The target is the probable Fe(2+)-trafficking protein.

Target sequence: MSRTVNCIKLGREAEGLDFPPLPGELGKRVYESVSKEAWQGWLRYQTMLINENRLSLADARARQYLASQLDAYFFGQGADAPAGYTPPQN

Starting nanobody (VHH), numbered sequentially along the chain: EVQLVESGGGLVQPGGSLRLSCAASGFTFSKYAMSWVRQAPGKGLEWVATIYPGESDTDYVDSVKGRFTISRDNAKKSLYLQMNSLRAEDTAVYYCAKMYGDDDTRPSRGQGTLVTVSS

In silico complex, binder last:
């Protein structure tokens, strides 16, 4: 039995994720408001970010960067949201 | 062919303890963050805890902080959840989950192990 969410990215009801996809409040927001379809779009975008910036998911700073990009991708559409890319130090 | 097999659930009184285990195969265990998620009867899935691969960092949902400890043994490809000071609200099916990776769009979890906290 799949669950549905009102997907904030698609603007309609769609099949939701099976699990919160990351820890904490950000993961809860995504689980509650982002569909599988929209999440797949993020994963493709995340792969591009990882490749362009040579990131490793074992690196906590890379994970923080990707979490900030995820937040902006789904939720950060305000005037004060950062638009630029910032590579991790190393 | 990711396989995750949870065990260690059971009936326990409030204030009691249980240790859950998860045996993993079919993927490079040490590469992935691993989580415990739970589903109480009639409710949706709730994230409980995560342990990260490269730095051994952990995160917990606020309701279990100080009571539950997530750990892993990369050599045995095993994930653990030590649950202390159990409460009735902890009653749920607990699932071991391999978190989403950059090259893997399918979520993976086991069949779950039932924890019942009841007097």
């Amino acid at each position: 039995m799949s669950r549905t969410v009102n997907c904030i990215k698609l603007g309609r009801e769609a099949e939701g994720l099976d699990f919160p996809p990351l820890p904490g409040e950000l993961g809860k927001r995504v689980y509650e408001s982002v569909s599988k379809e929209a999440w797949q779009g993020w994963l493709r975008y995340q792969t591009m970010l990882i490749n362009e910036n040579r990131l490793s998911l074992a690196d906590a700073r890379a994970r923080q960067y990707l979490a900030s990009q995820l937040d902006a991708y789904f939720f950060g559409q305000g005037a004060d949201a950062p638009a630029g890319y910032t590579p991790p130090q190393n | 062919e990711v396989q995750l097999v949870e065990s260690g659930g059971g009936l326990v009184q409030p204030g009691g303890s249980l240790r859950l285990s998860c045996a993993a195969s079919g993927f490079t265990f040490s590469k992935y963050a691993m989580s415990w998620v739970r589903q109480a009867p009639g409710k949706g899935l709730e994230w409980v805890a995560t342990i990260y691969p490269g730095e051994s960092d952990t995160d917990y949902v606020d309701s279990v902080k100080g009571r539950f400890t997530i750990s892993r043994d990369n050599a045995k490809k095993s994930l653990y959840l030590q649950m202390n000071s159990l409460r009735a609200e902890d009653t749920a099916v607990y699932y071991c989950a391999k978190m989403y990776g950059d090259d893997d769009t399918r979520p993976s979890r086991g069949q779950g192990t039932l924890v019942t906290v009841s007097s």

All structures and binding outcomes described here are computed rather than measured.

## Round 1: Tyr52Asp

Tyr52Asp replaces an aromatic ring in CDR2 with a short acid. The starting design has no reliable pose, so the tyrosine's partners are unknown. The mutant is expected to be a weaker binder and is dropped. Its placement is also uncertain, leaving the loss unexplained.

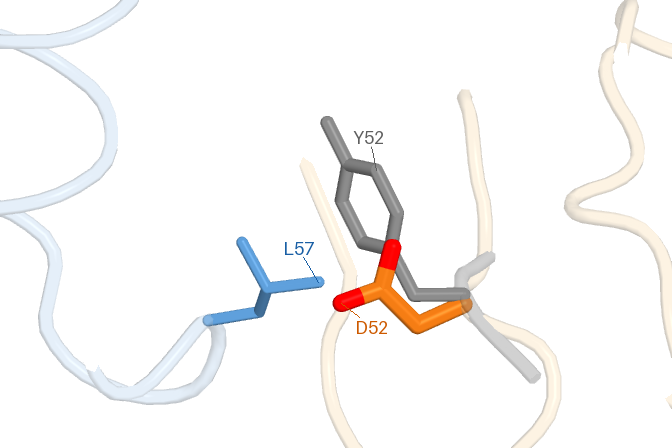
Tyr52Asp near target Leu57, with the old binder laid onto the new pose (old side chain gray, new one orange, target residues blue). These views use one predicted model apiece and draw its polar contacts as dashes; the text counts only contacts that most of the models share.

## Round 2: Gly54Asp

Gly54Asp adds an acidic side chain to CDR2, at a glycine with no assignable contacts. Predicted binding stays about the same, and the starting design remains the incumbent. The aspartate finds no steady partner, which may be why it matters little.

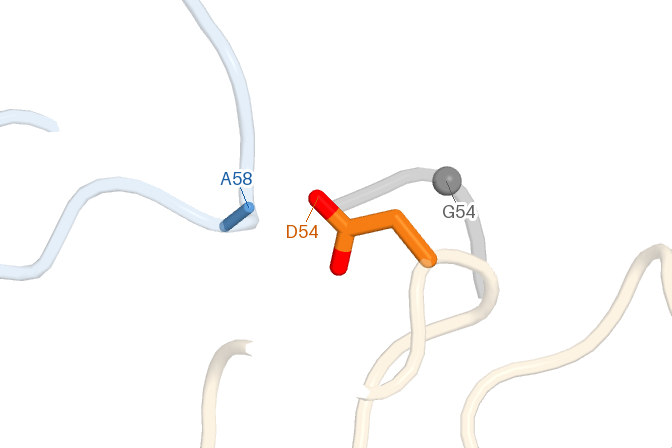
Gly54Asp near target Ala58, with the old binder laid onto the new pose.

## Round 3: Glu55Pro

Glu55Pro removes a charge and restricts the CDR2 backbone; the glutamate's contacts are unknown. The mutant is expected to bind about as well and is not kept. It too lacks a dependable pose to interpret.

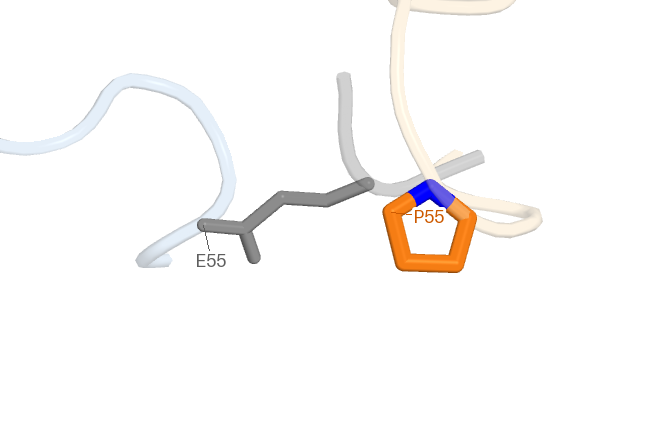
Glu55Pro, with the old binder laid onto the new pose and no target residue close enough to draw.

## Round 4: Tyr32Asn/Asp102Glu

Tyr32Asn/Asp102Glu puts a small amide in CDR1 and lengthens an acid in CDR3. Neither original residue has known contacts. The pair is expected to make a stronger binder, which becomes the incumbent. Asn32 has no steady partner, while Glu102 grazes target Leu57. The longer reach may help, but the two mutations' effects cannot be separated.

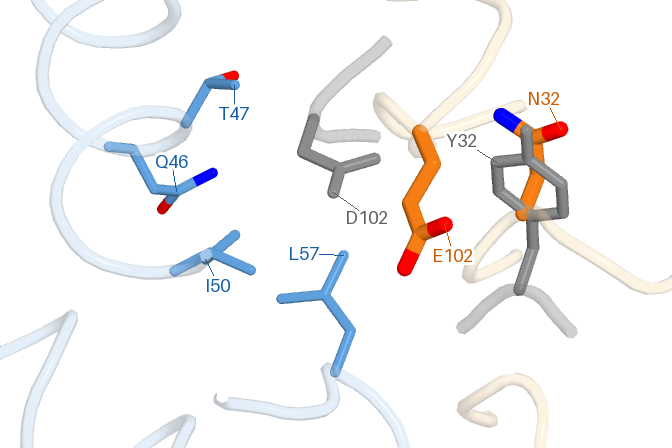
Tyr32Asn/Asp102Glu with target Gln46, Thr47, Ile50 and Leu57.

## Round 5: Tyr100Gly

In the incumbent, Tyr100 of CDR3 rests against target Gln46, and Tyr100Gly removes its side chain. A weaker binder is expected, so the tyrosine stays. The mutant has no reliable pose, plausibly because glycine both gives up packing and loosens the loop.

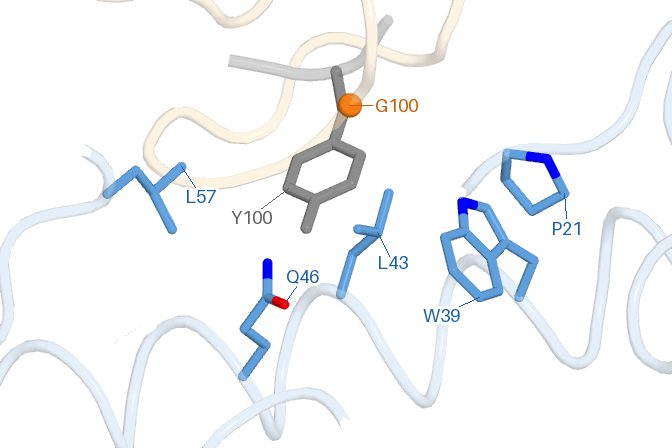
Tyr100Gly with target Pro21, Trp39, Leu43, Gln46 and Leu57.

## Round 6: Tyr52Phe/Met99Asp

Tyr52Phe/Met99Asp takes the hydroxyl from a ring lying against target Arg63, and replaces a CDR3 methionine touching target Pro21 and Leu22. The result is expected to be a weaker binder and is discarded. Its pose is uncertain. A charge beside nonpolar residues is a likely cost, although either mutation could be responsible.

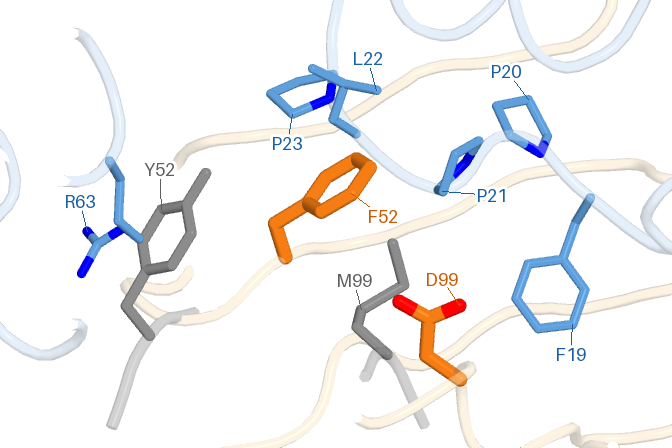
Tyr52Phe/Met99Asp with target Phe19, Pro20, Pro21, Leu22, Pro23 and Arg63.

## Round 7: Tyr52Asp

Tyr52Asp returns, now in a design where the tyrosine leans on target Arg63. This mutant is expected to be a weaker binder than the incumbent, and it cannot be placed reliably. An acid might seem a natural partner for arginine, but the ring's broad surface probably serves better here.

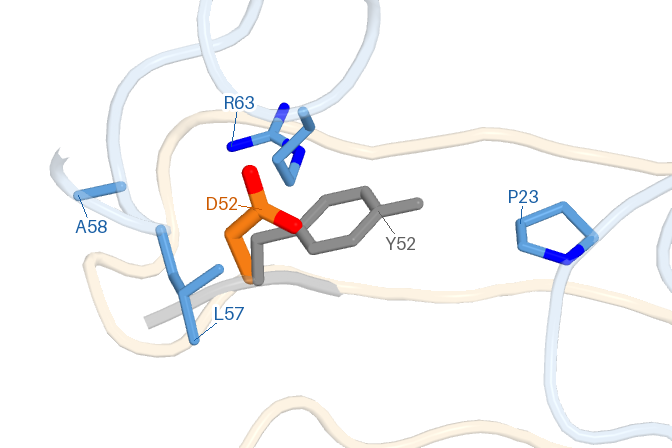
Tyr52Asp laid onto the incumbent's pose, with target Pro23, Leu57, Ala58 and Arg63.

## Round 8: Tyr52Asn/Glu102Ile

Tyr52Asn/Glu102Ile exchanges the ring on target Arg63 for an amide, and the acid grazing target Leu57 for a branched hydrocarbon. The prediction is a far weaker binder, and the incumbent stands. No dependable pose emerges. Losing the ring may hurt as it does with aspartate, but isoleucine's share is unknown.

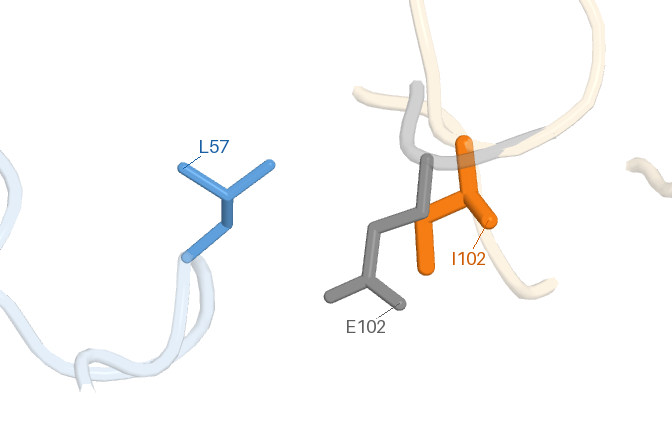
The Glu102Ile mutation near target Leu57, with the variant laid onto the incumbent's pose.

## Round 9: Pro107Ala

Pro107 in CDR3 sits against target Phe19, and Pro107Ala trims it to a methyl group. Expected binding is essentially unchanged, so the mutation is not adopted. Alanine still meets Phe19, and binder Trp47 gains contact with target Pro20. Proline's rigid ring appears dispensable.

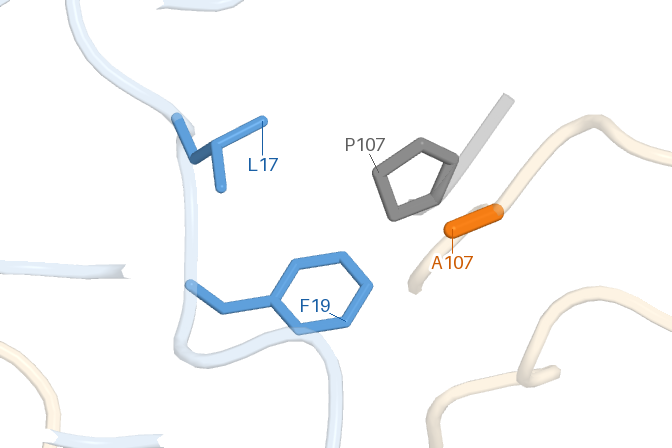
Pro107Ala with target Leu17 and Phe19.

## Round 10: Pro107Met

Pro107Met replaces the same proline on target Phe19 with a long, flexible, nonpolar residue. This design is expected to be a far stronger binder and takes over as incumbent. Met107 keeps Phe19 and also reaches target Pro21 and Trp39. Elsewhere, binder Glu102 settles against target Ser56, while binder Thr105 leaves target Leu43. Methionine probably fills a hydrophobic patch that proline and alanine are too short to span.

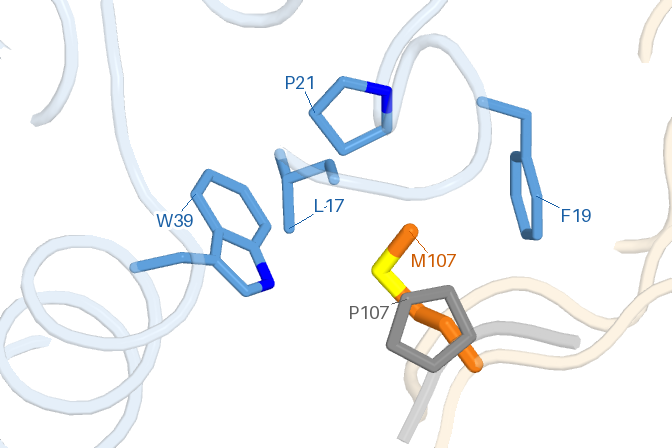
Pro107Met with target Leu17, Phe19, Pro21 and Trp39.

## Round 11: Asp57Trp

The binder's Asp57, in CDR2, forms a salt bridge with target Arg63. Asp57Trp substitutes a large neutral ring. A far weaker binder is expected, and the aspartate stays. Tryptophan only brushes Arg63, and binder Thr50 loses target Pro23, though Thr105 regains target Leu43. The lost charge pair is the likeliest cause.

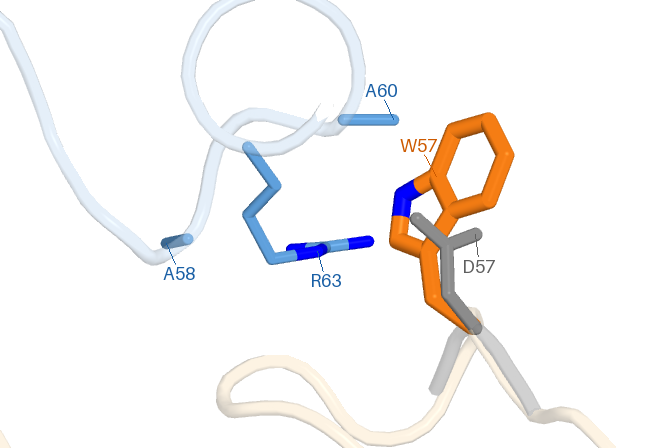
Asp57Trp with target Ala58, Ala60 and Arg63.

## Round 12: Glu102Ser

Glu102Ser shortens a CDR3 residue that now lies against target Ser56 and Leu57, hydrogen bonding to the serine and to the leucine's backbone. The mutant is expected to be a much weaker binder and is rejected. It adopts a different pose, with Ser102 just grazing target Pro21. Serine can hydrogen bond, but presumably lacks the reach and charge to hold this target loop.

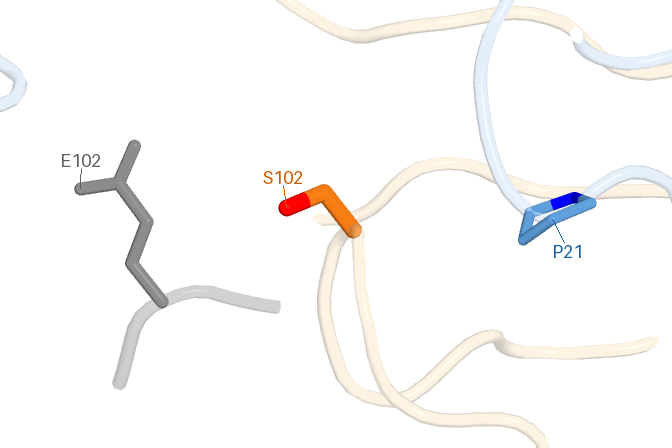
Glu102Ser near target Pro21, with the old binder laid onto the new pose.

## Round 13: Met107Gly

Met107Gly deletes the side chain spanning target Phe19, Pro21 and Trp39. Predicted binding is far weaker, so methionine remains. Glycine scarcely meets Phe19, and binder Thr50 and Glu102 lose their packing on target Pro23 and Leu57, respectively. A new hydrogen bond from binder Arg109 to the backbone of target Asp18 apparently cannot make up for the uncovered patch.

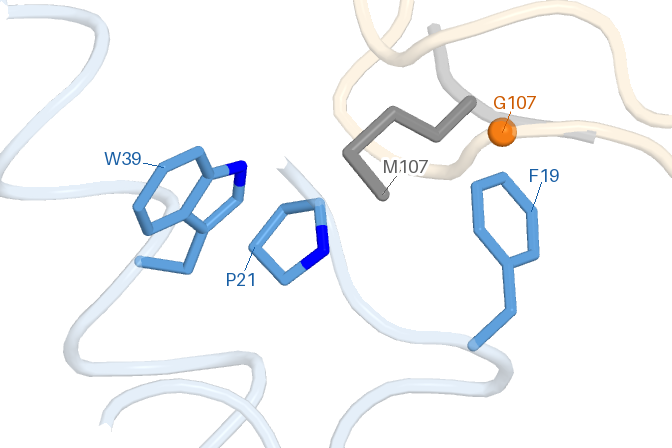
Met107Gly with target Phe19, Pro21 and Trp39.

## Round 14: Gly54Trp

Gly54 of CDR2 lightly touches target Ala58, and Gly54Trp gives it the largest side chain. The mutant is expected to be a far weaker binder than the incumbent. The pose shifts: Trp54 skims target Pro23, binder Tyr52 moves from target Arg63 to Pro23, and framework Leu45 and Trp47 lose target Tyr31 and Gly24. Since aspartate is tolerated here, albeit in the starting design, bulk is the probable problem.

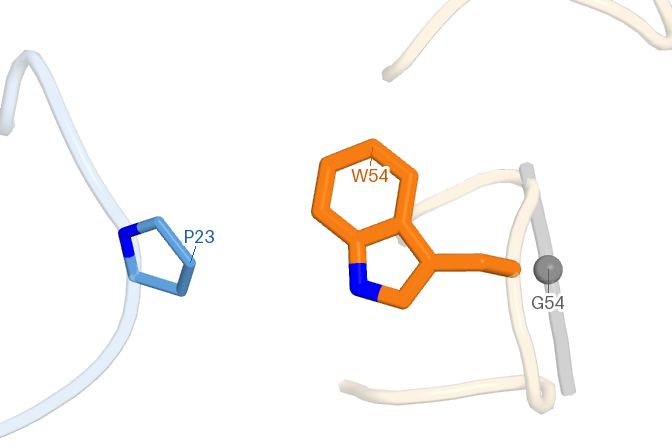
Gly54Trp near target Pro23, with the old binder laid onto the new pose.

## Round 15: Tyr100Phe/Gly101Ala

Tyr100Phe/Gly101Ala removes a hydroxyl and adds a methyl in CDR3. Tyr100 currently contacts target Leu22, Trp39 and Leu43, while Gly101 brushes target Leu57. The pair is expected to bind about equally well and is not carried forward. Phe100 keeps those partners and adds target Gln46 and Leu57; Ala101 still only brushes Leu57. Binder Glu102 gains target Ile50 but loses its hydrogen bond to Ser56, so gains and losses may cancel.

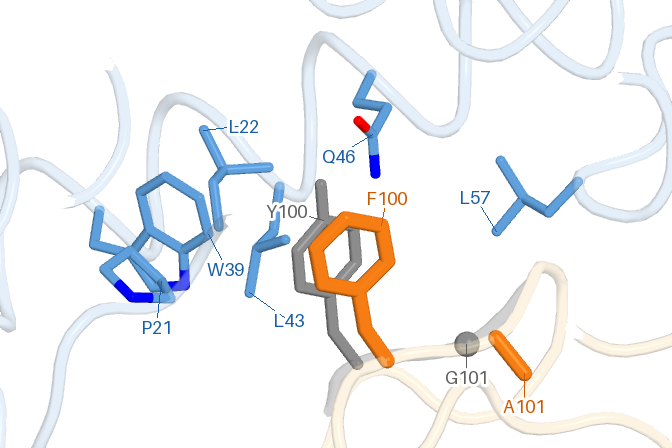
Tyr100Phe/Gly101Ala with target Pro21, Leu22, Trp39, Leu43, Gln46 and Leu57.

## Round 16: Pro53Val

Pro53Val replaces a CDR2 proline resting on target Ala58 with a similarly sized, branched residue. The expectation is a far weaker binder, leaving the incumbent in place. The pose changes, and valine has no lasting target contact. Proline may hold the loop in a shape that presents binder Tyr52 and Asp57 to target Arg63.

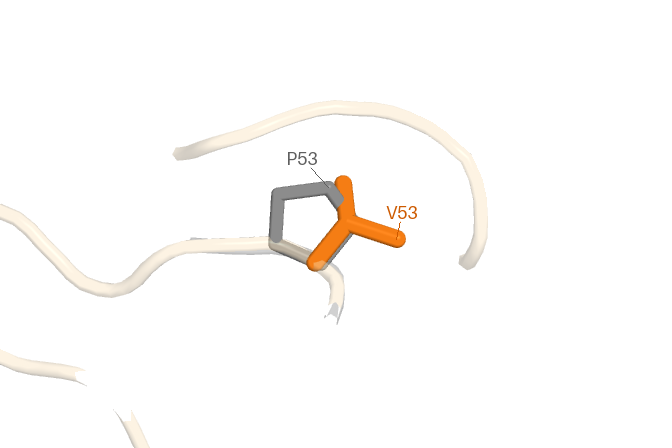
Pro53Val, with the old binder laid onto the new pose and no target residue near enough to show.

## Round 17: Ser108Lys

Ser108Lys puts a long, positively charged side chain at a CDR3 position that grazes target Phe19. This mutant is expected to be a stronger binder and becomes the incumbent. Lysine likewise only grazes Phe19, while binder Thr105 regains target Leu43. That contact also appears with Asp57Trp, so the contacts do not clearly explain the gain.

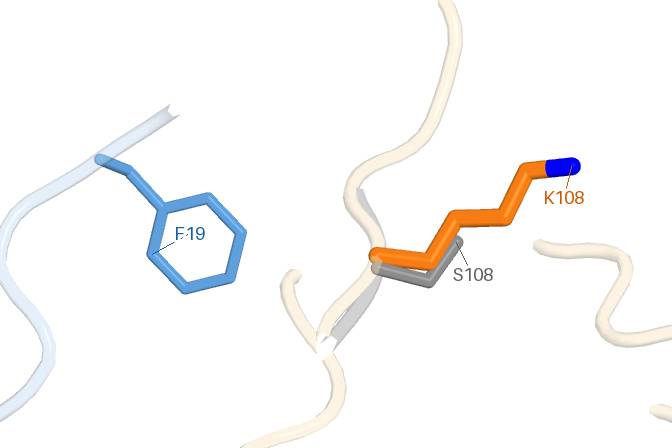
Ser108Lys with target Phe19.

## Round 18: Ala97Trp

Ala97, at the base of CDR3, sits against target Phe19, and Ala97Trp greatly enlarges it. A far weaker binder is predicted, so alanine is retained. Tryptophan still contacts Phe19, but framework Leu45 and Arg109 lose target Tyr31 and Phe19. Although binder Pro53 and Asp57 gain packing on target Leu57 and Arg63, the large ring probably crowds an already filled site.

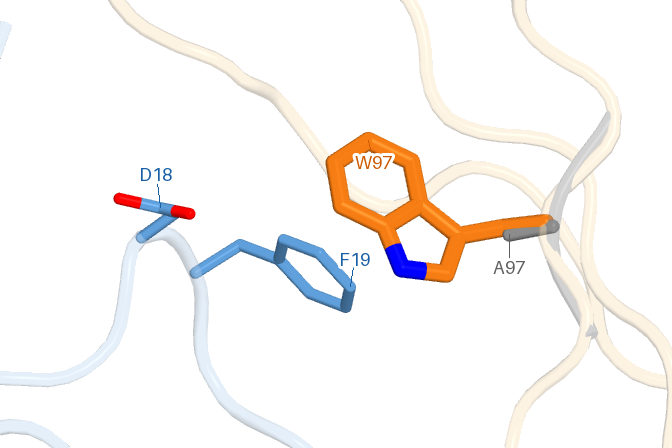
Ala97Trp with target Asp18 and Phe19, the old binder laid onto the new pose.

## What the target wants

The best design carries Tyr32Asn/Asp102Glu/Pro107Met/Ser108Lys. It has a confidently modelled interface and is expected to be a far stronger binder than the start.

Final sequence: EVQLVESGGGLVQPGGSLRLSCAASGFTFSKNAMSWVRQAPGKGLEWVATIYPGESDTDYVDSVKGRFTISRDNAKKSLYLQMNSLRAEDTAVYYCAKMYGEDDTRMKRGQGTLVTVSS

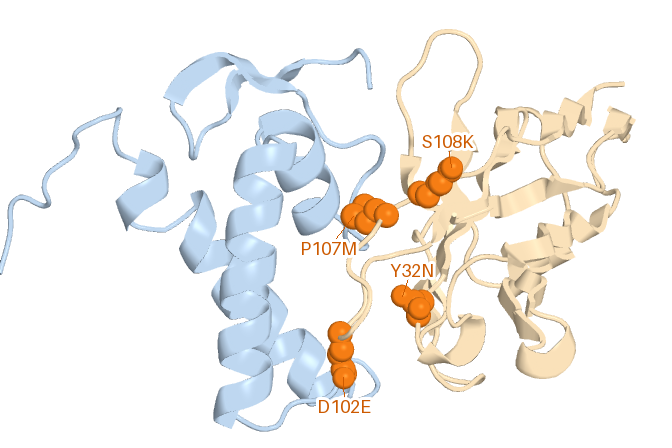
The final complex, with the target pale blue, the binder pale orange and side chains that differ from the start as orange spheres.

The predictions favor nonpolar cover for the target's Phe19, Pro21, Trp39 and Leu43. CDR3 supplies it through a long, flexible methionine at 107, Met99, a small residue at 97 and an aromatic ring at 100, with Thr105 alongside. The framework extends this surface: Leu45 meets target Phe19 and Tyr31, Trp47 meets Pro23 and Gly24, and Arg109 meets Phe19. Lysine is favored at binder position 108, for unclear reasons.

The favored polar contacts come from a glutamate at 102, long enough to hydrogen bond to target Ser56 and the Leu57 backbone, and from Asp57, which pairs with target Arg63. The binder's Tyr52 ring rests on that same arginine, and the neighboring Pro53 is best kept.

The predictions argue against tryptophan at binder positions 54, 57 and 97, and against cutting back the side chains at 52, 100, 102 and 107. Extra contacts alone do not promise stronger predicted binding, especially when existing ones are lost in exchange.